Interviewer: The target is a bacterial citrate lyase acyl carrier protein, or a domain of it: MISVGTTESNDCLISVKKHKKLEIFFINEEENPYANHIKKLINDYCLDNNHSNVFIEINDKGALDFCILARLKTALERLEK

The starting binder is a nanobody: QVQLVESGGGSVQAGGSLRLSCAASGYTIGDKATAWFRQAPGKGDERVAVIFPNGGGTNYADSVKGRFTISQDNAKNTVYLQMNSLKPEDTALYYCASEKGESPHRLTLNWGQGTQVTVSS

Predicted starting complex, target first:
Amino acid sequence: MISVGTTESNDCLISVKKHKKLEIFFINEEENPYANHIKKLINDYCLDNNHSNVFIEINDKGALDFCILARLKTALERLEK
Amino acid sequence: QVQLVESGGGSVQAGGSLRLSCAASGYTIGDKATAWFRQAPGKGDERVAVIFPNGGGTNYADSVKGRFTISQDNAKNTVYLQMNSLKPEDTALYYCASEKGESPHRLTLNWGQGTQVTVSS
């Protein structure tokens, strides 16, 4: 898997690998009140940018949406190299 | 109360440089991510640069990579955007954004009013 980001406060760690479909796994989902919002954010980014065969794991430590998207973009770009 | 005030915009000729400032209050800039966005006439918002919290690095849009540098001065609680080798297509209203401090909602970012950058050929 390719990982981008950190698990420091207010950041997130995004890990990606090639997969047979788009699948999003949220680490400790039940402990994060924004998990559904964040999964939707990631799903929408992937649909808008034609990423359909990836597994995406996120460990969120309170990251803002633009932080999540910046980490995600970098991870997916590295996966496609 | 989180507030962001942009400054440093202006008019320059192509190839010139400007440094934008985003002075923050109500939170500590190193603890939160800060982003610079721009809106050109007739275009949607573009995220041009991000500085990640806790020394987590920086990220740039492909259109500005190698020309723009985001940085911060913790003593002044200010985030900067150094813009070099400016092009007419960099003409836009530039604003910074960060977390609303106490807000649990990710859609309620604090935005400054922006600072205009105009690059003539």

Where do they meet?

Designer: Mainly at the target's helix from D65 to E77. Binder A33, A35, F37, V50 and L109 surround target F66, while CDR2 lies along that helix and reaches the target's E8 to D11 loop. CDR3 extends toward target Y34 and H37. Numbering is sequential along each chain, with no antibody scheme. All structures and binding effects here are computed, not measured.

Interviewer: What does D31N+N54D do?

Designer: In CDR1, the D31 backbone hydrogen-bonds to target N10. In CDR2, N54 rests against target E8 and hydrogen-bonds to the backbone of target S9. The pair is a large predicted loss, with no reliable bound structure. Placing an acid beside target E8 may cause repulsion, though either mutation could be responsible.

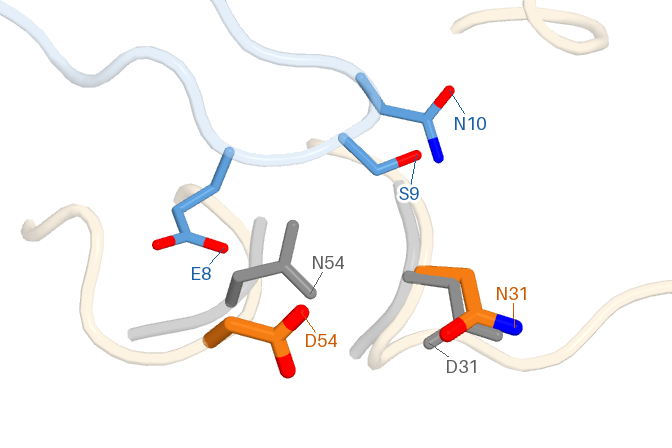
D31N+N54D overlaid on the parent's pose near target E8, S9 and N10, with old side chains gray, new ones orange and target residues blue. Only one of the repeated predictions is pictured each time, with dashes for its possible hydrogen bonds; some don't hold up in repeat predictions, and the text doesn't count them.

Interviewer: And G56S, in CDR2?

Designer: G56 hydrogen-bonds through its backbone to target R71. The variant is predicted to bind worse. Serine bonds to target D11 and R71, but binder N54 loses its packing against target E8, so the added bonding may come at the cost of the loop's fit.

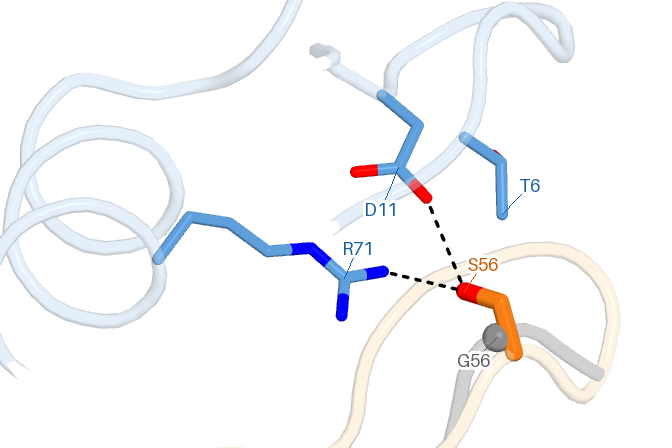
G56S with target T6, D11 and R71.

Interviewer: How about F52D+H105F?

Designer: F52 in CDR2 lies against target C67, A70 and R71, while H105 in CDR3 only grazes target Y34. The combination is predicted to be severely damaging, and it cannot be placed confidently on the target. Trading a packed ring for a charge is a plausible cause, but this variant doesn't separate the mutations.

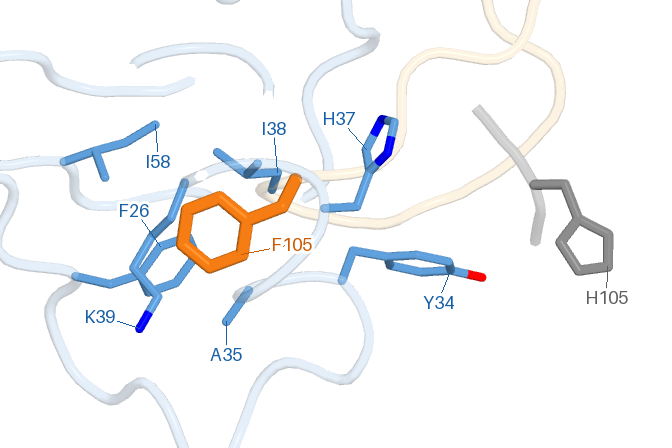
H105F overlaid on the parent's pose, with target residues including Y34, H37 and I38.

Interviewer: What happens with E99I+P104W+R106Y, all in CDR3?

Designer: E99 touches target L64, and P104 touches target Y34. R106 lies against target Y34, H37 and I38, forms salt bridges with target D60 and D65, and hydrogen-bonds to the backbone of target A63. Predicted binding is far worse, with no dependable pose. Tyrosine cannot replace arginine's charge pairing, which may matter, as may the bulk of tryptophan.

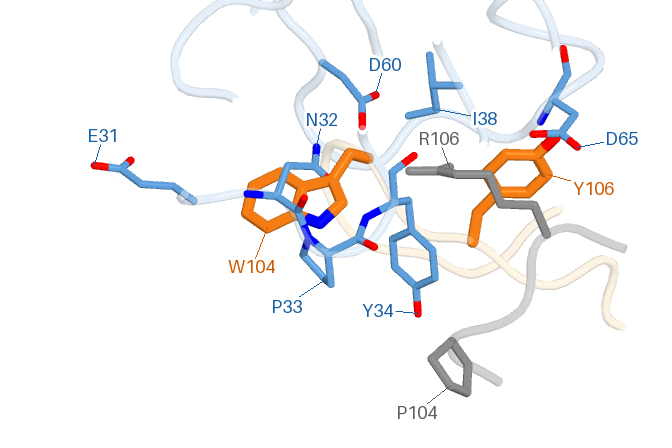
R106Y and P104W overlaid on the parent's pose, with target residues including Y34, I38, D60 and D65.

Interviewer: And T34A?

Designer: Binder T34, in CDR1, only brushes target F66. The mutation is a predicted loss. Alanine keeps the same marginal contact, so the interface contacts don't explain it.

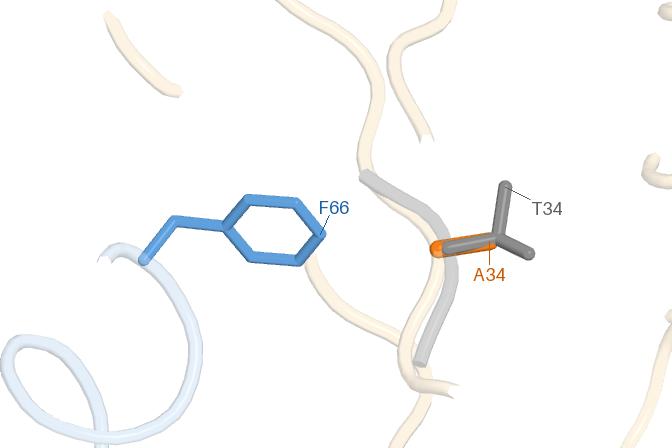
T34A with target F66.

Interviewer: What about D31E+G56E?

Designer: Both old residues hydrogen-bond through their backbones, D31 to target N10 and G56 to target R71. This variant is predicted to bind far worse, and its placement is uncertain. A glutamate at 56 might be repelled by target D11, although D31E could contribute.

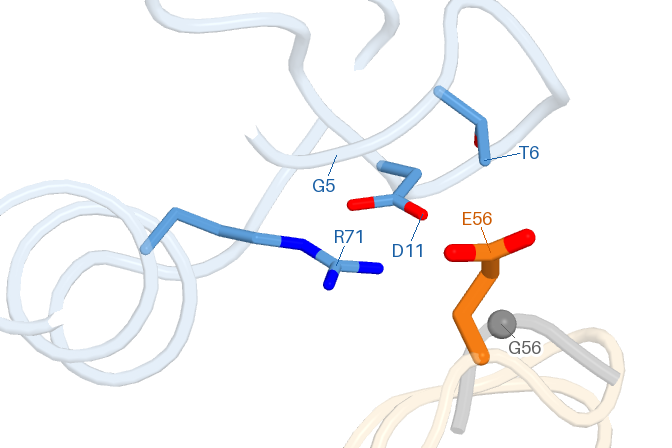
G56E with target G5, T6, D11 and R71.

Interviewer: How does N59E fare?

Designer: N59 in CDR2 sits against target A70 and hydrogen-bonds to target T74. The mutation is predicted to be advantageous, and this variant replaces the starting design as the parent. Glutamate stays against target A70 and exchanges the hydrogen bond for a salt bridge with target K73. Its reach and charge probably suit that lysine.

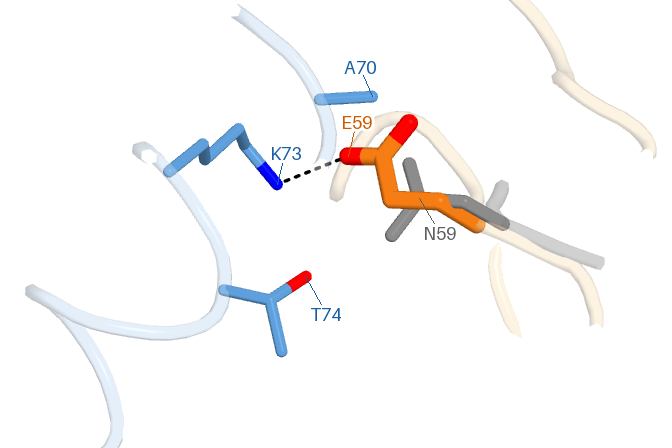
N59E with target A70, K73 and T74.

Interviewer: What does P104K do on that parent?

Designer: Here P104 has no persistent contact with the target. Lysine is predicted to be tolerated, with essentially no change, so the parent stays. It just skims target Y34, probably too lightly to matter.

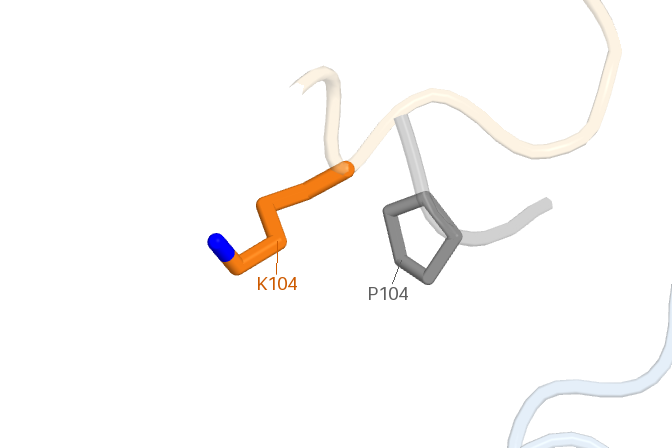
P104K, with no target residue close enough to be drawn.

Interviewer: And T34S+F52Y?

Designer: T34 is at the edge of target F66, and F52 covers target C67, A70 and R71. The result is a large predicted loss, without a trustworthy complex. Tyrosine's hydroxyl may not fit against the helix, but T34A suggests that binder position 34 is sensitive too.

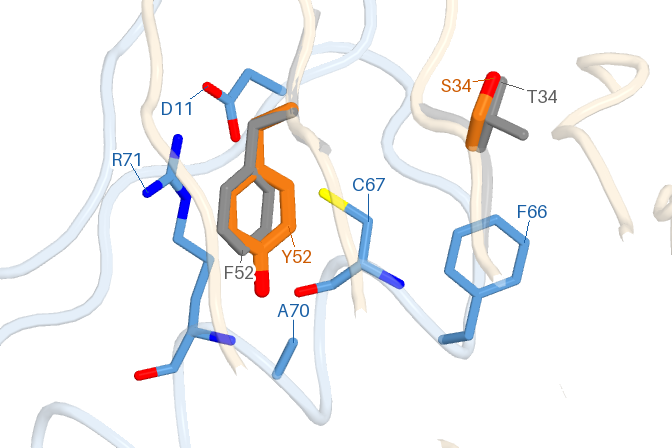
T34S+F52Y overlaid on the parent's pose, with target D11, F66, C67, A70 and R71.

Interviewer: What about G56N+P104S?

Designer: G56 has its backbone bond to target R71, and P104 has no lasting partner. Together the mutations give a predicted gain, and both enter the parent. N56 keeps that bond, rests against target T6 and hydrogen-bonds to target E8, while binder N54 loses its packing on E8. S104 makes no stable contact. Asparagine's new contacts may repay that loss where those of serine at 56 do not, but removing the proline could also help CDR3.

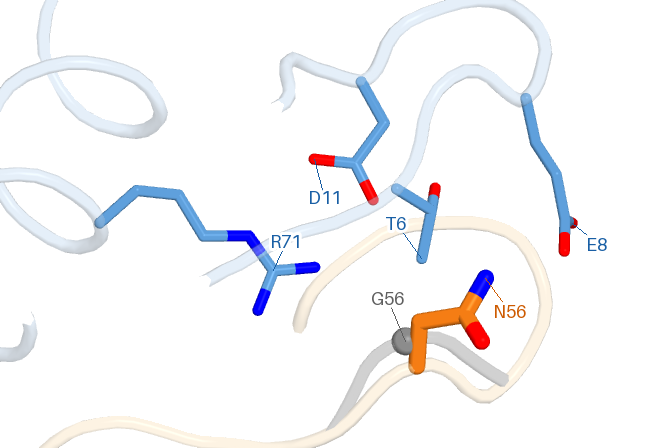
G56N with target T6, E8, D11 and R71.

Interviewer: What does F52D do alone?

Designer: The F52 ring still lies across target C67, A70 and R71. Replacing it is predicted to be highly damaging, and no convincing pose emerges. This isolates the mutation: aspartate probably gives up broad nonpolar packing and puts a charge where it is costly to shed water.

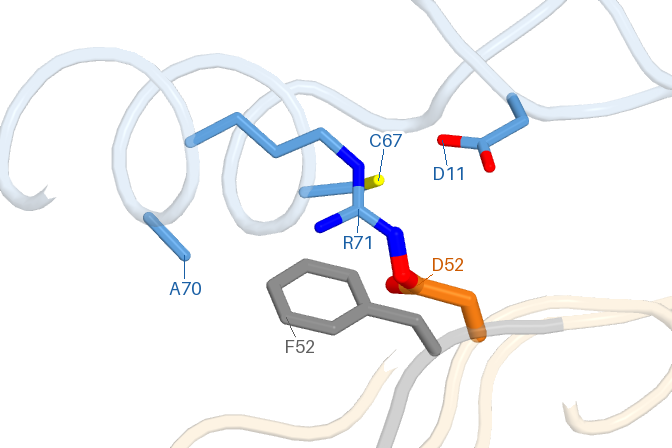
F52D with target D11, C67, A70 and R71.

Interviewer: And A33V, in CDR1?

Designer: A33 nestles against target F66 and C67. With valine, the nanobody is predicted to bind far worse and has no well-defined position. The likely reason is that the space fits a methyl group but not a branched side chain.

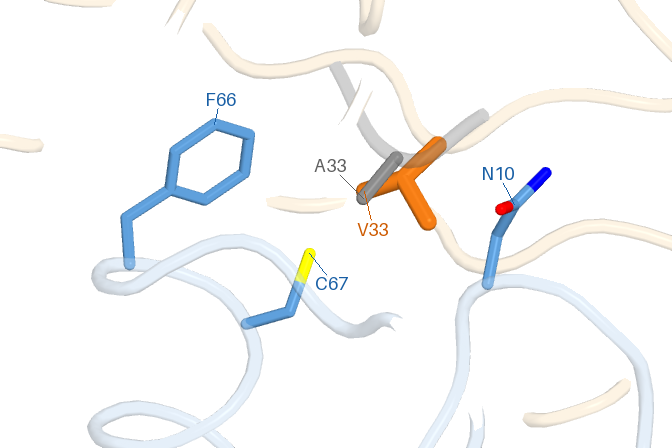
A33V with target N10, F66 and C67.

Interviewer: How about N56G+E99N+K100G?

Designer: N56 contacts target T6, E8 and R71. In CDR3, E99 touches target L64, and K100 has no consistent contact. The variant is predicted to bind better and becomes the parent. G56 retains only the backbone bond to target R71, N99 still touches target L64, and G100 remains unengaged. Elsewhere, binder N54 regains its packing on target E8, and the backbone of binder S104 now hydrogen-bonds to target Y34. CDR3 may settle more comfortably, but no single mutation can take the credit.

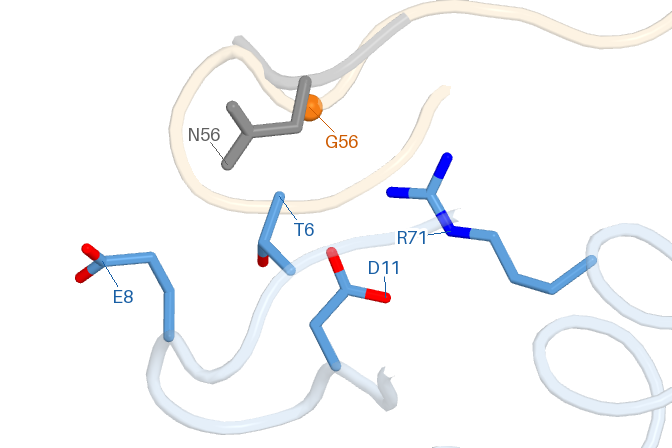
N56G with target T6, E8, D11 and R71.

Interviewer: What happens with T34I?

Designer: T34 still makes only glancing contact with target F66. Isoleucine is predicted to be damaging. It gains no packing there, and binder S104 loses its backbone bond to target Y34. Since both alanine and isoleucine give predicted losses, threonine may help support the binder's own loops.

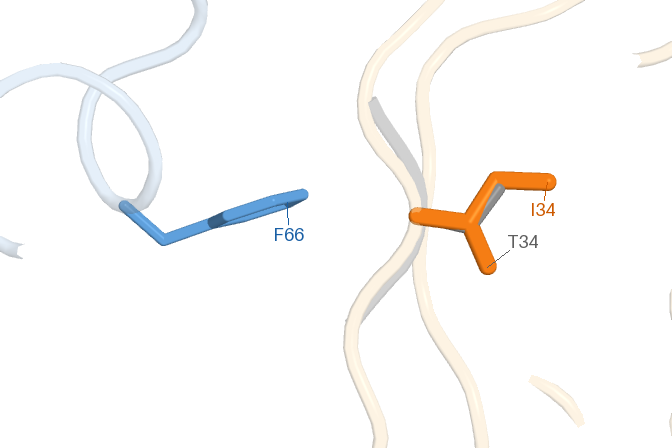
T34I with target F66.

Interviewer: And T34V+L107I?

Designer: T34 grazes target F66, while L107 in CDR3 leans on target Y34 and H37. This is a large predicted loss. Valine remains marginal at target F66, and I107 keeps target H37 but loses Y34. Moving the branch point may spoil that fit, and losing threonine's hydroxyl may add to the cost.

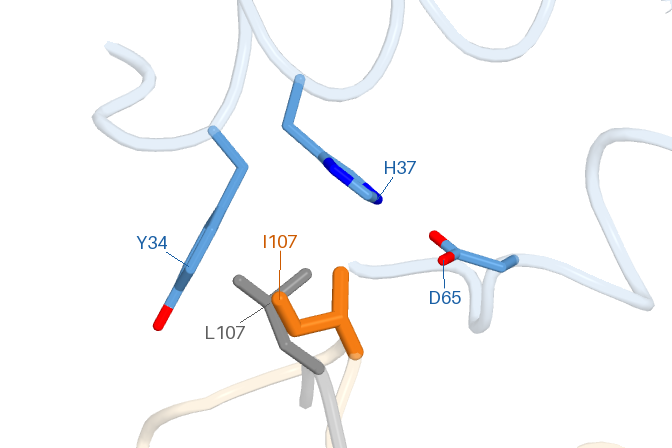
L107I with target Y34, H37 and D65.

Interviewer: What does T34S+S104P+R106G do?

Designer: T34 brushes target F66, and the S104 backbone bonds to target Y34. R106 now lies against target Y34 and G62, pairs with target D60 and bonds to the backbone of target A63. Predicted binding falls sharply. S34 stays peripheral and P104 rests on target Y34, but G106 holds no steady contact. Binder L107 also loses its packing on target Y34 and H37, as does binder L109 on target L64. This suggests that arginine anchors CDR3, though the other mutations may share the blame.

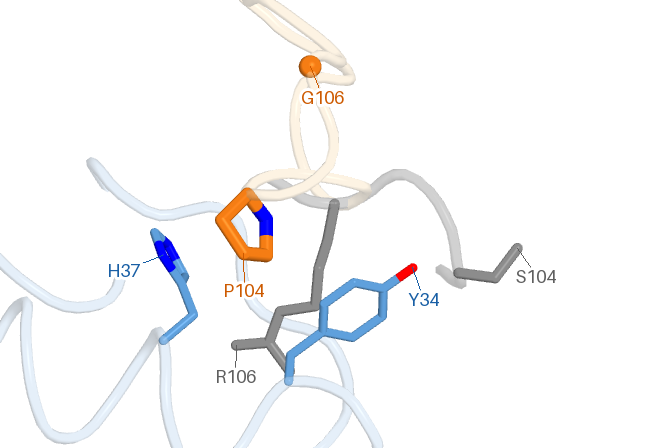
R106G and S104P near target Y34 and H37, with the parent overlaid on the variant's pose.

Interviewer: How does A33T+A97K fare?

Designer: A33 sits against target F66 and C67, and A97 in CDR3 scarcely reaches F66. The pair is predicted to be strongly damaging, leaving no credible bound arrangement. Threonine branches as valine does and may crowd the same space, while lysine may add unwelcome bulk and charge near the target's ring.

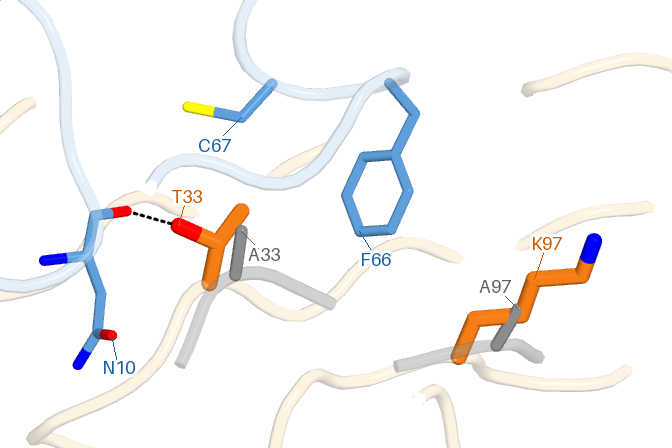
A33T+A97K with target N10, F66 and C67.

Interviewer: Which design comes out best overall?

Designer: The one carrying N59E+E99N+K100G+P104S, with glycine restored at 56. Its modelled interface is confident, and it is predicted to bind far better than the start: QVQLVESGGGSVQAGGSLRLSCAASGYTIGDKATAWFRQAPGKGDERVAVIFPNGGGTEYADSVKGRFTISQDNAKNTVYLQMNSLKPEDTALYYCASNGGESSHRLTLNWGQGTQVTVSS

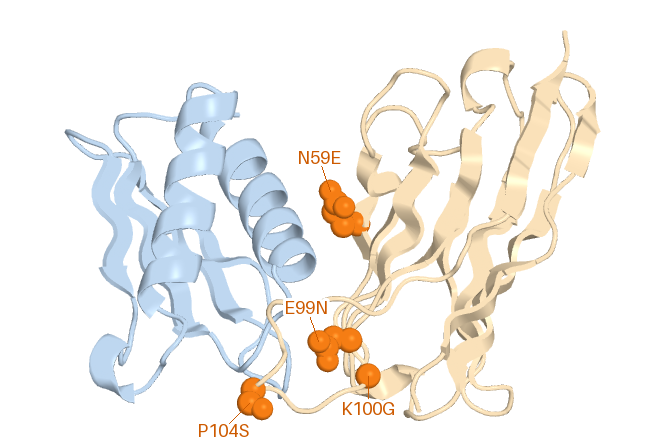
The whole final complex, with the target pale blue, the binder pale orange and side chains that differ from the start as orange spheres.

Interviewer: So what does this target want from a binder?

Designer: The predictions favor close nonpolar packing around target F66, C67 and A70, with a small alanine at binder position 33 and phenylalanine at 52. They favor glutamate at 59, facing target K73, the only gain traced to a single mutation. In CDR3, they favor arginine at 106 toward target D60, leucine at 107 against target Y34 and H37, and N99, G100 and S104, although all that evidence comes from combined mutations. Binder position 56 appears to accept glycine or asparagine, with serine disfavored.

They argue against branching at binder position 33, aspartate at 52, and replacing binder T34, however little it touches the target. More tentatively, they disfavor acids at binder positions 54 and 56, beside the target's acidic E8 and D11.